Engineer: A glutamate ringed by a nanobody's polar side chains stands out at this helical site on a bacterial PhoU domain-containing protein.

The target sequence is: MYHLLNELFEGVYQGLEMAVCAVRENNQTVAQEVVAMKEEVNRRTQAELERQSHSLAQGDGARLDVLNAEFELTDKLKRIYSLSKRIAKYWL

The starting nanobody is: EVQLVESGGGLVQAGGSLGLSCSASGLPFSLLVMGWYRQAPGKQREFVARISLLGRTNYADTVKGRFTISRDNAKNTVYLQMNSLKPEDTAVYYCSSSTFSGREYWGQGTLVTVSS

Predicted starting complex, target first:
């Protein structure tokens, strides 16, 4: 049951690949799309963190090591987006 | 400029099949979420199908098992194969494209008429 996390991953993947495309092709339109993702990435990150906190608080049979991995993955995905945005802003 | 151009609409008998296609330009196609919506006369535009950049598909309940969305990234084209068509499927079909930014782009639409 990883619907929120999968959607966050696809959005961050899109942002990273578009940032690379903006650099490779010197394309400001693509760079603008990457920067414009900020609010949706923040919203999806918060929703996923809230889901993880609820699962931990409920003790619903989720293993602690799985919850810790999900936290780590969520954090790393947010950081990847932040770097993608910095790259895109530089090319603007 | 982002441009979406649909083709393949037409008149078809109930129970028949029809394939729609949509070409996209202006953004990196392989990185877009592509979709199809439809609008029947006097009705609101409704979701039909969506395919993510990693190939994950979602369908409206009313078309599951009858319609198939697919994409060909080499041709910058998304497809909607419509089988077992019903008169209720009569609508203008719109190709859509979106990014995680929330921006949506739309084609002009192609008319599908399903006759009894």
């Amino acid at each position: 049951m990883y619907h929120l996390l999968n959607e966050l991953f696809e959005g961050v993947y899109q942002g990273l690949e578009m940032a690379v495309c903006a650099v490779r092709e010197n394309n400001q339109t693509v760079a603008q799309e990457v920067v414009a993702m900020k609010e949706e990435v923040n919203r999806r990150t918060q929703a996923e963190l809230e889901r993880q906190s609820h699962s931990l608080a409920q003790g619903d049979g989720a293993r602690l090591d799985v919850l810790n991995a999900e936290f780590e993955l969520t954090d790393k995905l947010k950081r990847i987006y932040s770097l993608s945005k910095r790259i895109a802003k530089y090319w603007l | 400029e982002v441009q979406l151009v649909e083709s393949g609409g037409g008149l078809v008998q109930a129970g028949g099949s029809l394939g729609l296609s949509c070409s996209a330009s202006g953004l990196p196609f392989s990185l877009l979420v592509m979709g199809w919506y439809r609008q029947a006369p006097g009705k609101q535009r409704e979701f039909v199908a969506r395919i993510s950049l990693l190939g994950r598909t979602n369908y409206a309940d009313t078309v599951k098992g009858r319609f198939t969305i697919s994409r060909d990234n080499a041709k910058n084209t998304v497809y909607l194969q419509m089988n077992s068509l019903k008169p209720e499927d009569t609508a203008v079909y719109y190709c859509s494209s979106s990014t995680f930014s929330g921006r949506e782009y739309w084609g002009q639409g192609t008319l599908v008429t399903v006759s009894s």

Numbering runs sequentially along each chain, without an antibody scheme. How do the two meet?

Analyst: All structures and binding outcomes here are computed predictions, not measurements. That glutamate, target E33, takes hydrogen bonds from T99, S101 and Y105 in the binder's CDR3 loop and a salt bridge from R103. Binder F100 lies among target G11, M37, E40, V41 and R44. In CDR2, S52 bonds to target E10, while L53 and L54 cover the surface around target Y13. In CDR1, P28 and L31 add nonpolar contact. Each design builds on the incumbent, the best so far.

Engineer: What comes of L to D at position 53 in CDR2, with S to W at position 101 in CDR3?

Analyst: The design is predicted to bind much more weakly, and it has no reliable pose. In the incumbent, L53 rests against target Y13 and Q14, and S101 fits beside target A36 and M37 while bonding to E33. Aspartate may suit this acidic surface poorly, and tryptophan may be too large. Neither is kept.

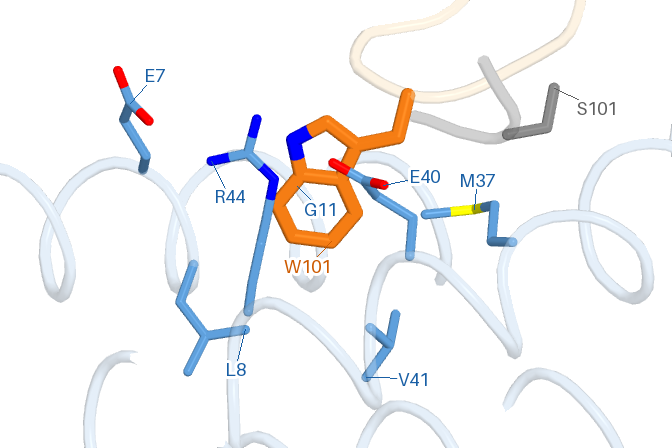
S to W at position 101 near target G11, M37 and R44, with the old side chain gray, the new one orange and target residues blue. Here and below, any dashes link polar atoms that lie close in one sampled model; the description keeps to bonds found in a majority of the models.

Engineer: How about L to F at position 54 in CDR2, with S to T at position 101?

Analyst: Predicted binding is weaker, so the incumbent stays. The binder adopts a different pose: where L54 covers target F9, E10 and Y13, F54 meets E17, V20 and C21, with a backbone hydrogen bond to E17. Binder T101 only grazes target A36 and E40, lacking serine's bond to E33. The larger side chains may fit the original arrangement poorly.

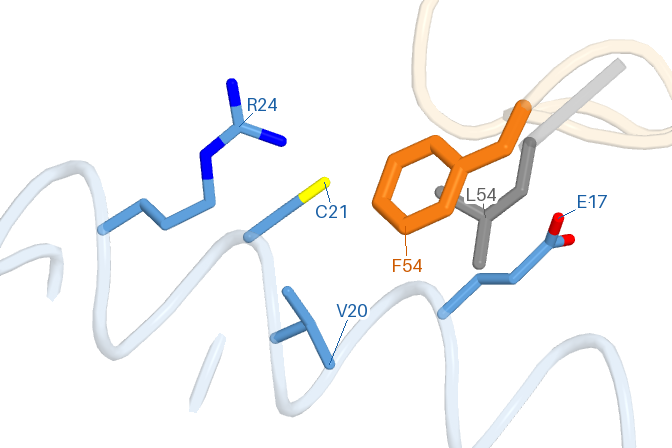
L to F at position 54 near target E17, V20 and C21, with the old binder laid onto the new pose.

Engineer: And L to K at position 53, with F to H at position 100 in CDR3?

Analyst: That pair is expected to bind far more weakly and is dropped. It cannot be placed with confidence. Both substitutions put polar groups where hydrophobic side chains lie against the target, L53 at Y13 and F100 around M37 and V41. Either could be responsible.

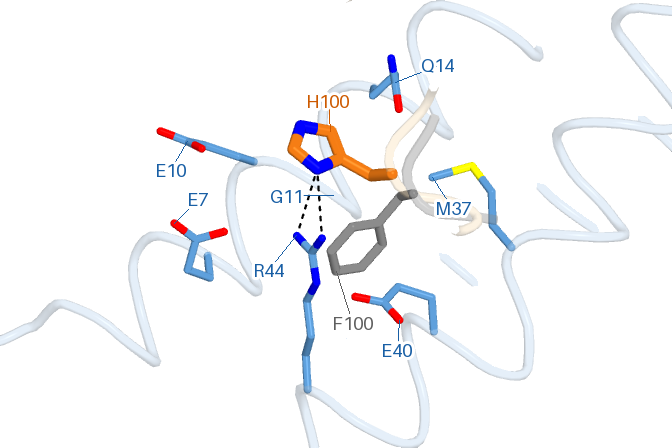
F to H at position 100, with target G11, Q14, M37 and R44.

Engineer: What about L to Q at position 31 in CDR1, and T to D at position 99 in CDR3?

Analyst: Modelled binding is much weaker, with no dependable pose, and the incumbent stands. Its L31 lies against target E17 and M18, and its T99 hydrogen-bonds to target E33. Glutamine offers less nonpolar surface, while aspartate replaces a hydroxyl donor with a charge that probably repels E33.

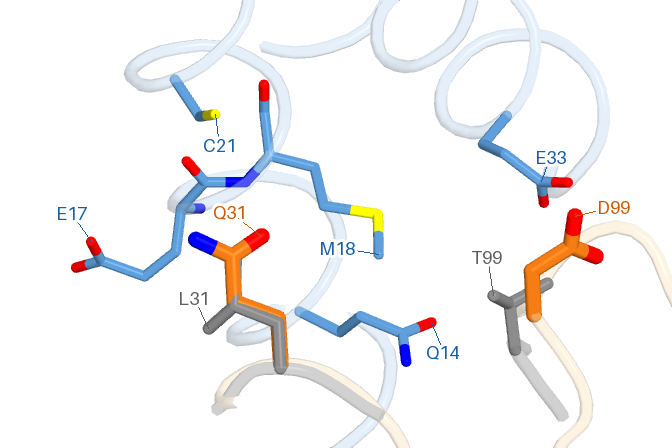
L to Q at position 31 and T to D at position 99, laid onto the earlier pose near target M18 and E33.

Engineer: Suppose it is P to A at position 28 in CDR1, with R to K at position 56 in CDR2?

Analyst: This design is predicted to bind far more weakly and is set aside. Its placement is uncertain. Binder P28 contacts target C21 and V30, whereas R56 only brushes target H3, N6 and E10. Losing proline could loosen the loop, though the lysine may also contribute.

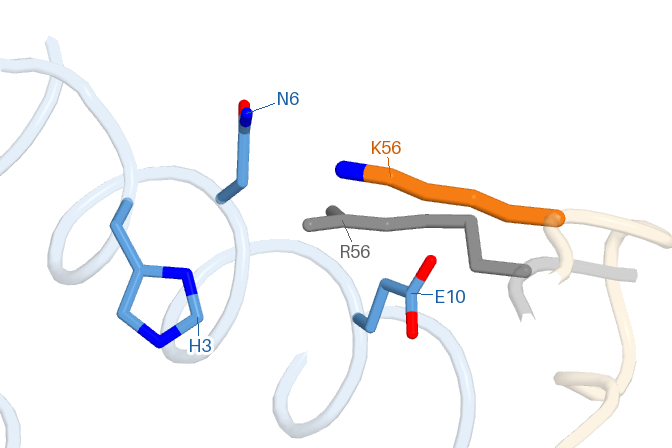
R to K at position 56, with target H3, N6 and E10.

Engineer: Within CDR3, what do F to L at position 100 and Y to S at position 105 do?

Analyst: They greatly weaken predicted binding, leaving no trustworthy pose, so neither carries forward. Leucine may fill less of the space between target G11 and M37, and serine is probably too short to reach target E33 as Y105 does.

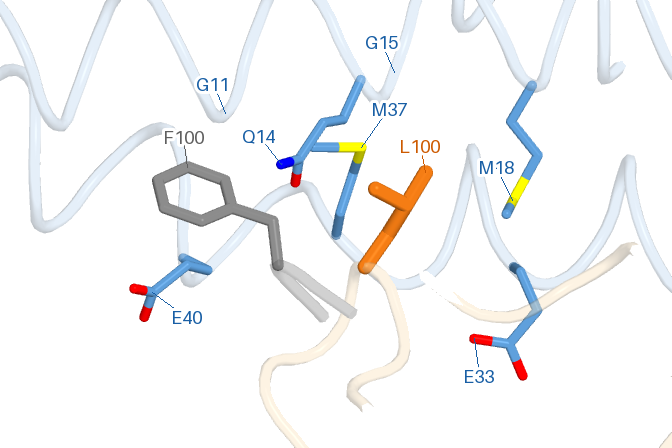
F to L at position 100, with target G11, Q14, M37 and E40.

Engineer: How does L to I at position 53 fare with S to R at position 101?

Analyst: The pair is computed to bind much more weakly, and the incumbent remains. No clear pose emerges. Arginine might seem suited to target E33, but it may not fit where serine sits. Isoleucine branches closer to the backbone than leucine, which could also disturb the contact with target Y13.

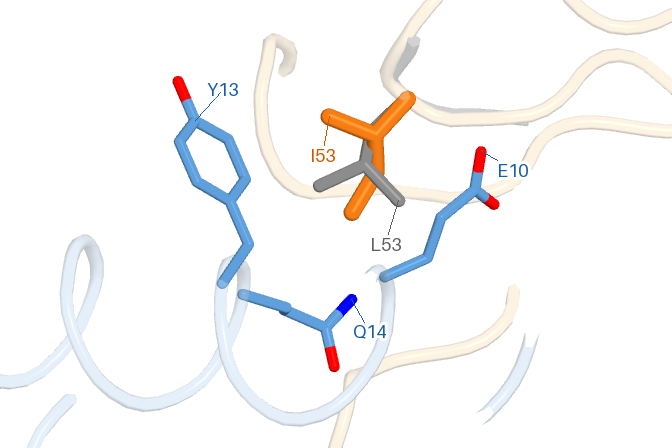
L to I at position 53, laid onto the earlier pose beside target E10, Y13 and Q14.

Engineer: What about L to W at position 32 in CDR1, alone?

Analyst: It is predicted to bind far more weakly and is discarded. Binder L32 only skims target Q14 and M18, and with tryptophan there is no convincing pose. The double ring may be too bulky for this loop or its place at the interface.

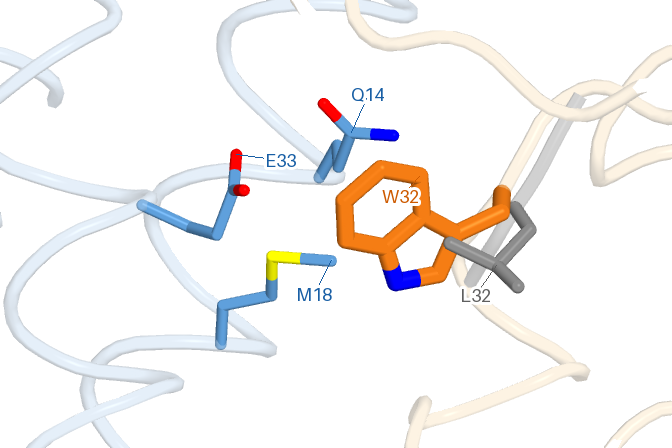
L to W at position 32, laid onto the earlier pose near target Q14, M18 and E33.

Engineer: And V to N at position 33 in CDR1?

Analyst: This design is predicted to bind more tightly and becomes the incumbent. Binder V33 has no consistent contact with the target, and N33 only brushes target Q14. An amide might suit that polar neighbour or help shape the loop, but so light a contact does not explain the gain.

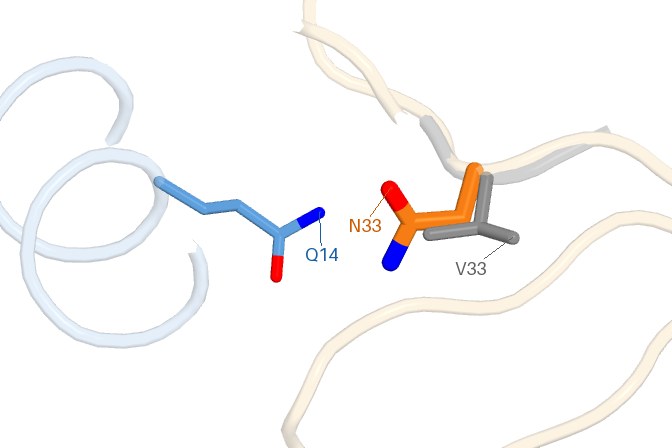
V to N at position 33 of the binder, with target Q14.

Engineer: What follows from L to Y at position 32, with N to D at position 58 in CDR2?

Analyst: Modelled binding is tighter, and both join N33 in the incumbent. Y32 settles against target M18, which leucine hardly reaches. Binder L31 gains contact with target C21 and R103 rests against target E33, although Y105 loses its bond there. Position 58 makes no steady contact before or after. A ring against methionine is a plausible benefit, but the credit belongs to the pair.

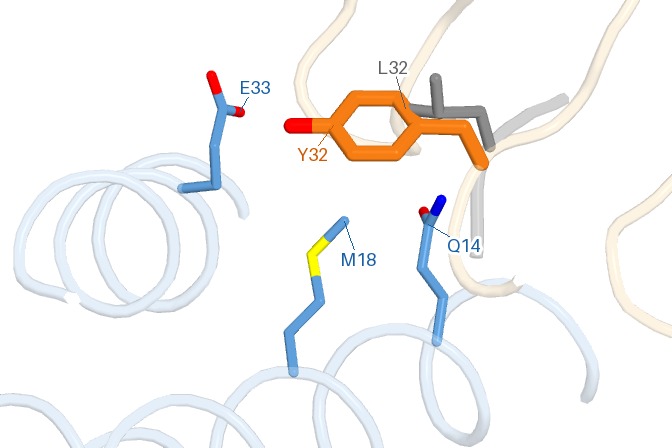
L to Y at position 32, with target Q14, M18 and E33.

Engineer: What does S to T at position 101 do by itself?

Analyst: The design is expected to bind much more weakly, so serine stays. Threonine hydrogen-bonds to the backbone of target A36 instead of to E33, and lies against M37 and E40. Neighbouring binder F100 loses contact with target M37. One added methyl group seems enough to upset this part of CDR3.

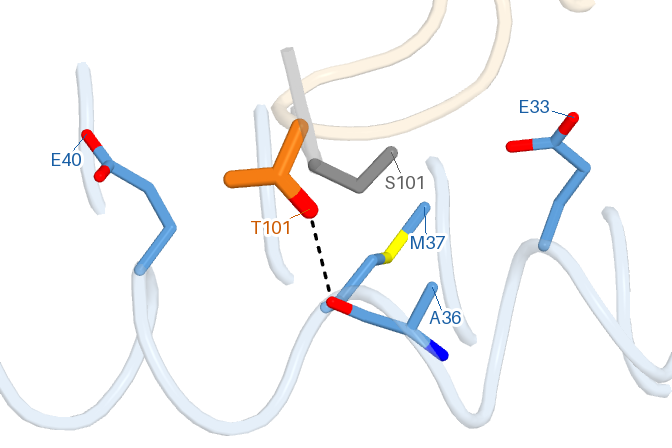
S to T at position 101, with target E33, A36, M37 and E40.

Engineer: And N to V at position 33, restoring the starting residue?

Analyst: Predicted binding is far weaker, and N33 is retained. Both side chains only graze target Q14, and binder T99 even gains contact with target M18. Asparagine matters to the prediction in this background, for reasons the contacts do not reveal.

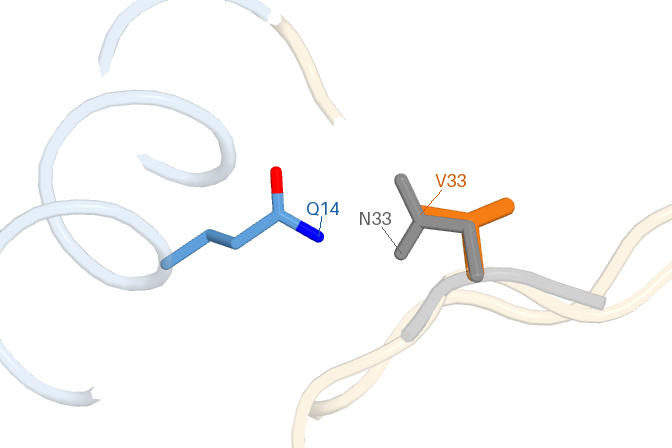
N to V at position 33 of the binder, beside target Q14.

Engineer: How about L to W at position 54, with S to T at position 98 in CDR3?

Analyst: Together they are predicted to bind much more weakly, and both are dropped. W54 covers target F9, E10 and Y13 as leucine does, and position 98 stays in faint contact with target Q14. Binder L31 loses target C21, perhaps because added bulk shifts the binder, but that is little to explain so large a decline.

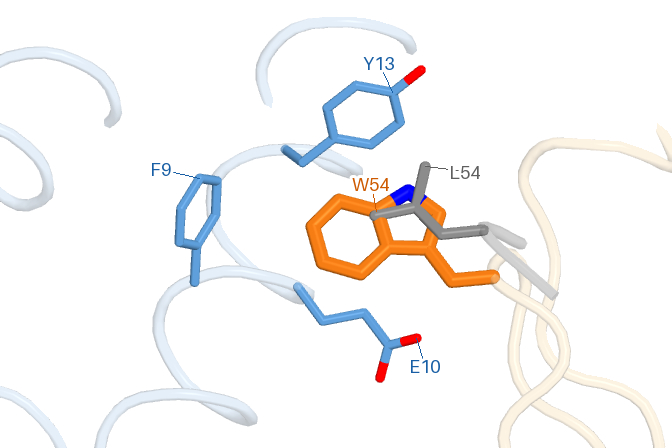
L to W at position 54, with target F9, E10 and Y13.

Engineer: What of N to Q at position 33, with S to Y at position 101?

Analyst: Computed binding is far weaker, so the incumbent holds. Q33 skims target Q14 much as asparagine does. Y101 leaves target E33, bonds to the backbone of E7 and meets G11, M37, E40, V41 and R44, the surface F100 uses in the incumbent. Binder T99 trades target E33 for M18, while Y32 does the reverse and Y105 regains its E33 bond. The new bonds apparently fail to offset the rearrangement.

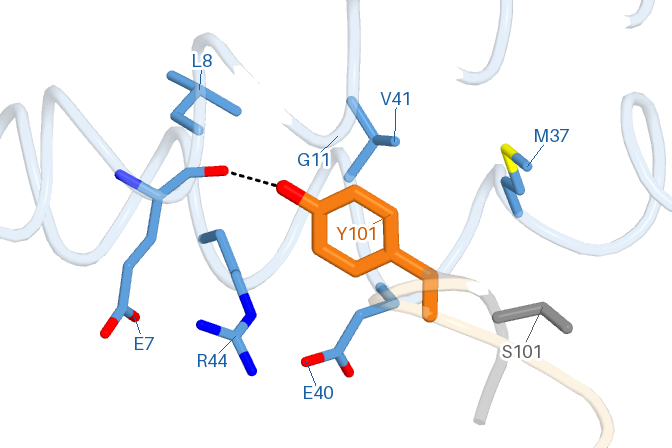
S to Y at position 101, with target E7, G11, M37 and R44.

Engineer: What happens with Y to L at position 32 and N to V at position 33?

Analyst: The design is predicted to bind much more weakly, so Y32 and N33 remain. Position 32 loses its close fit against target M18, and position 33 its light touch on Q14. Binder L31 loses target C21, and R103 sits less closely on target E33. Gains by binder L53, F100 and Y105 do not appear to compensate. Only D58 differs from the start here, suggesting it cannot supply the improvement alone.

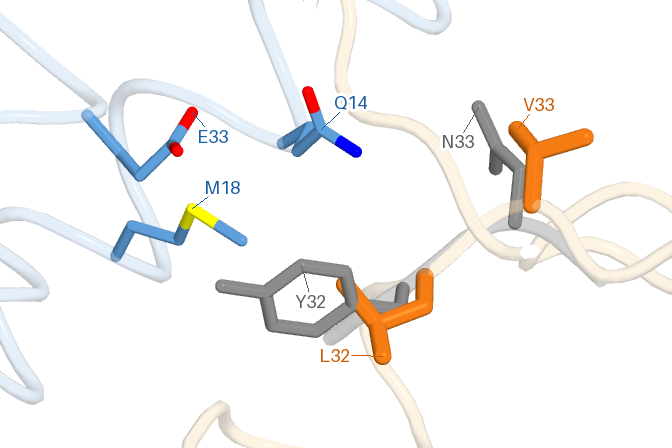
Y to L at position 32 and N to V at position 33, with target Q14, M18 and E33.

Engineer: And Y to D at position 32, with S to D at position 52 in CDR2?

Analyst: Expected binding is far weaker, with no credible pose, and neither is adopted. The substitutions remove the ring against target M18 and the hydroxyl that bonds to target E10. The added carboxylates probably also repel the site's glutamates.

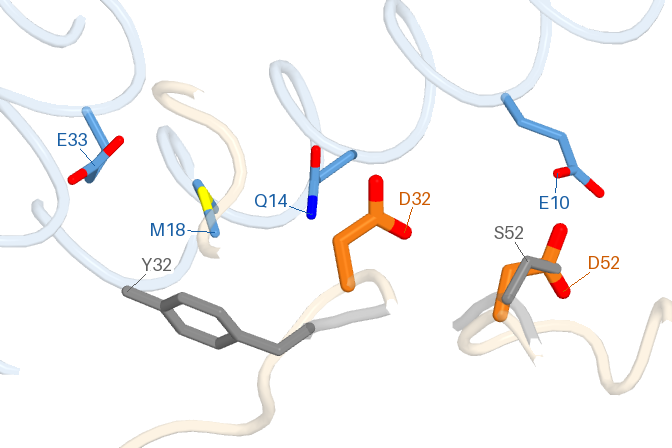
Y to D at position 32 and S to D at position 52, laid onto the earlier pose near target E10 and M18.

Engineer: What about T to D at position 99, with F to G at position 100?

Analyst: This pair is modelled to bind much more weakly, leaving the incumbent unchanged. The pose is unresolved. Aspartate would face the like charge of target E33, and glycine removes the ring that contacts target L8, G11, M37, E40, V41 and R44. It may also make the loop floppier.

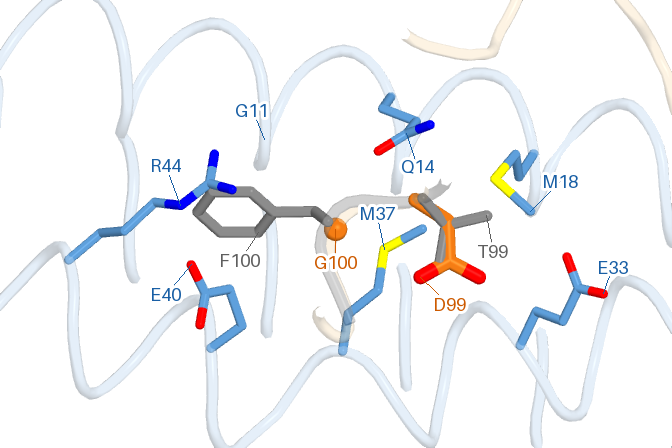
F to G at position 100 and T to D at position 99, with target G11, E33 and M37.

Engineer: How does S to R at position 52 do with F to L at position 100?

Analyst: It is predicted to bind more weakly and is not kept. R52 replaces serine's hydrogen bond with salt bridges to target E7 and E10, and binder R56 also pairs with E7. L100 keeps the backbone bond to target Q14 but loses L8 and V41. Binder T99 shifts toward target Q14 and M18, while L54 and S101 lose contact with target E10 and M37 respectively. Lost nonpolar contact may outweigh the new charge pairs.

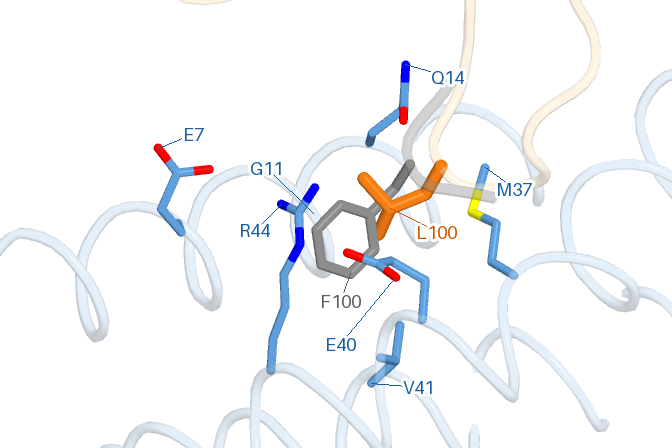
F to L at position 100, with target G11, Q14, V41 and R44.

Engineer: Which design is best overall, and what does this target want?

Analyst: The best carries L to Y at position 32, V to N at position 33 and N to D at position 58. It is predicted to bind much more tightly than the start, with a confidently modelled interface.

Its sequence is: EVQLVESGGGLVQAGGSLGLSCSASGLPFSLYNMGWYRQAPGKQREFVARISLLGRTDYADTVKGRFTISRDNAKNTVYLQMNSLKPEDTAVYYCSSSTFSGREYWGQGTLVTVSS

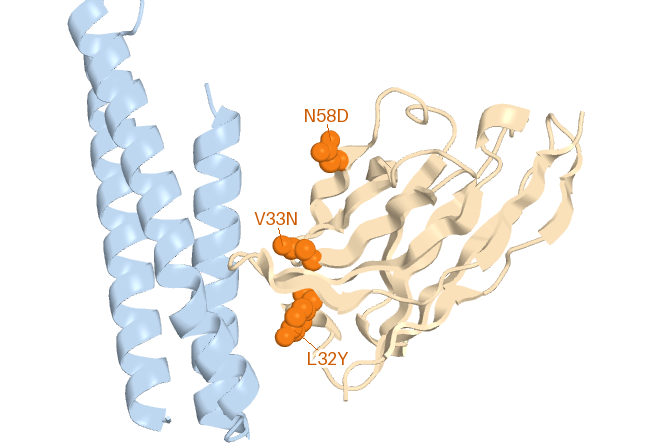
The final complex, with the target pale blue, the binder pale orange and side chains that differ from the start as orange spheres.

Analyst: The predictions favor hydrophobic contact along the helices, with hydrogen-bond donors and positive charges facing the glutamates. Binder F100 fills the space around target G11 and M37, leucines at 31, 53 and 54 cover the helix from target F9 to C21, and P28 meets target V30. Binder T99, S101 and R103 engage target E33, while S52 and R56 engage target E10. Support for most of these comes from contacts or paired substitutions, so their individual weight is uncertain.

The clearest preferences are a small serine at binder position 101 and asparagine at 33, despite its slight contact. Tyrosine at 32, against target M18, is favored in company with D58. The predictions argue against enlarging 101 or putting tryptophan at 32 and, less directly, against replacing F100, placing aromatic rings at 54, or bringing aspartates near the target's glutamates.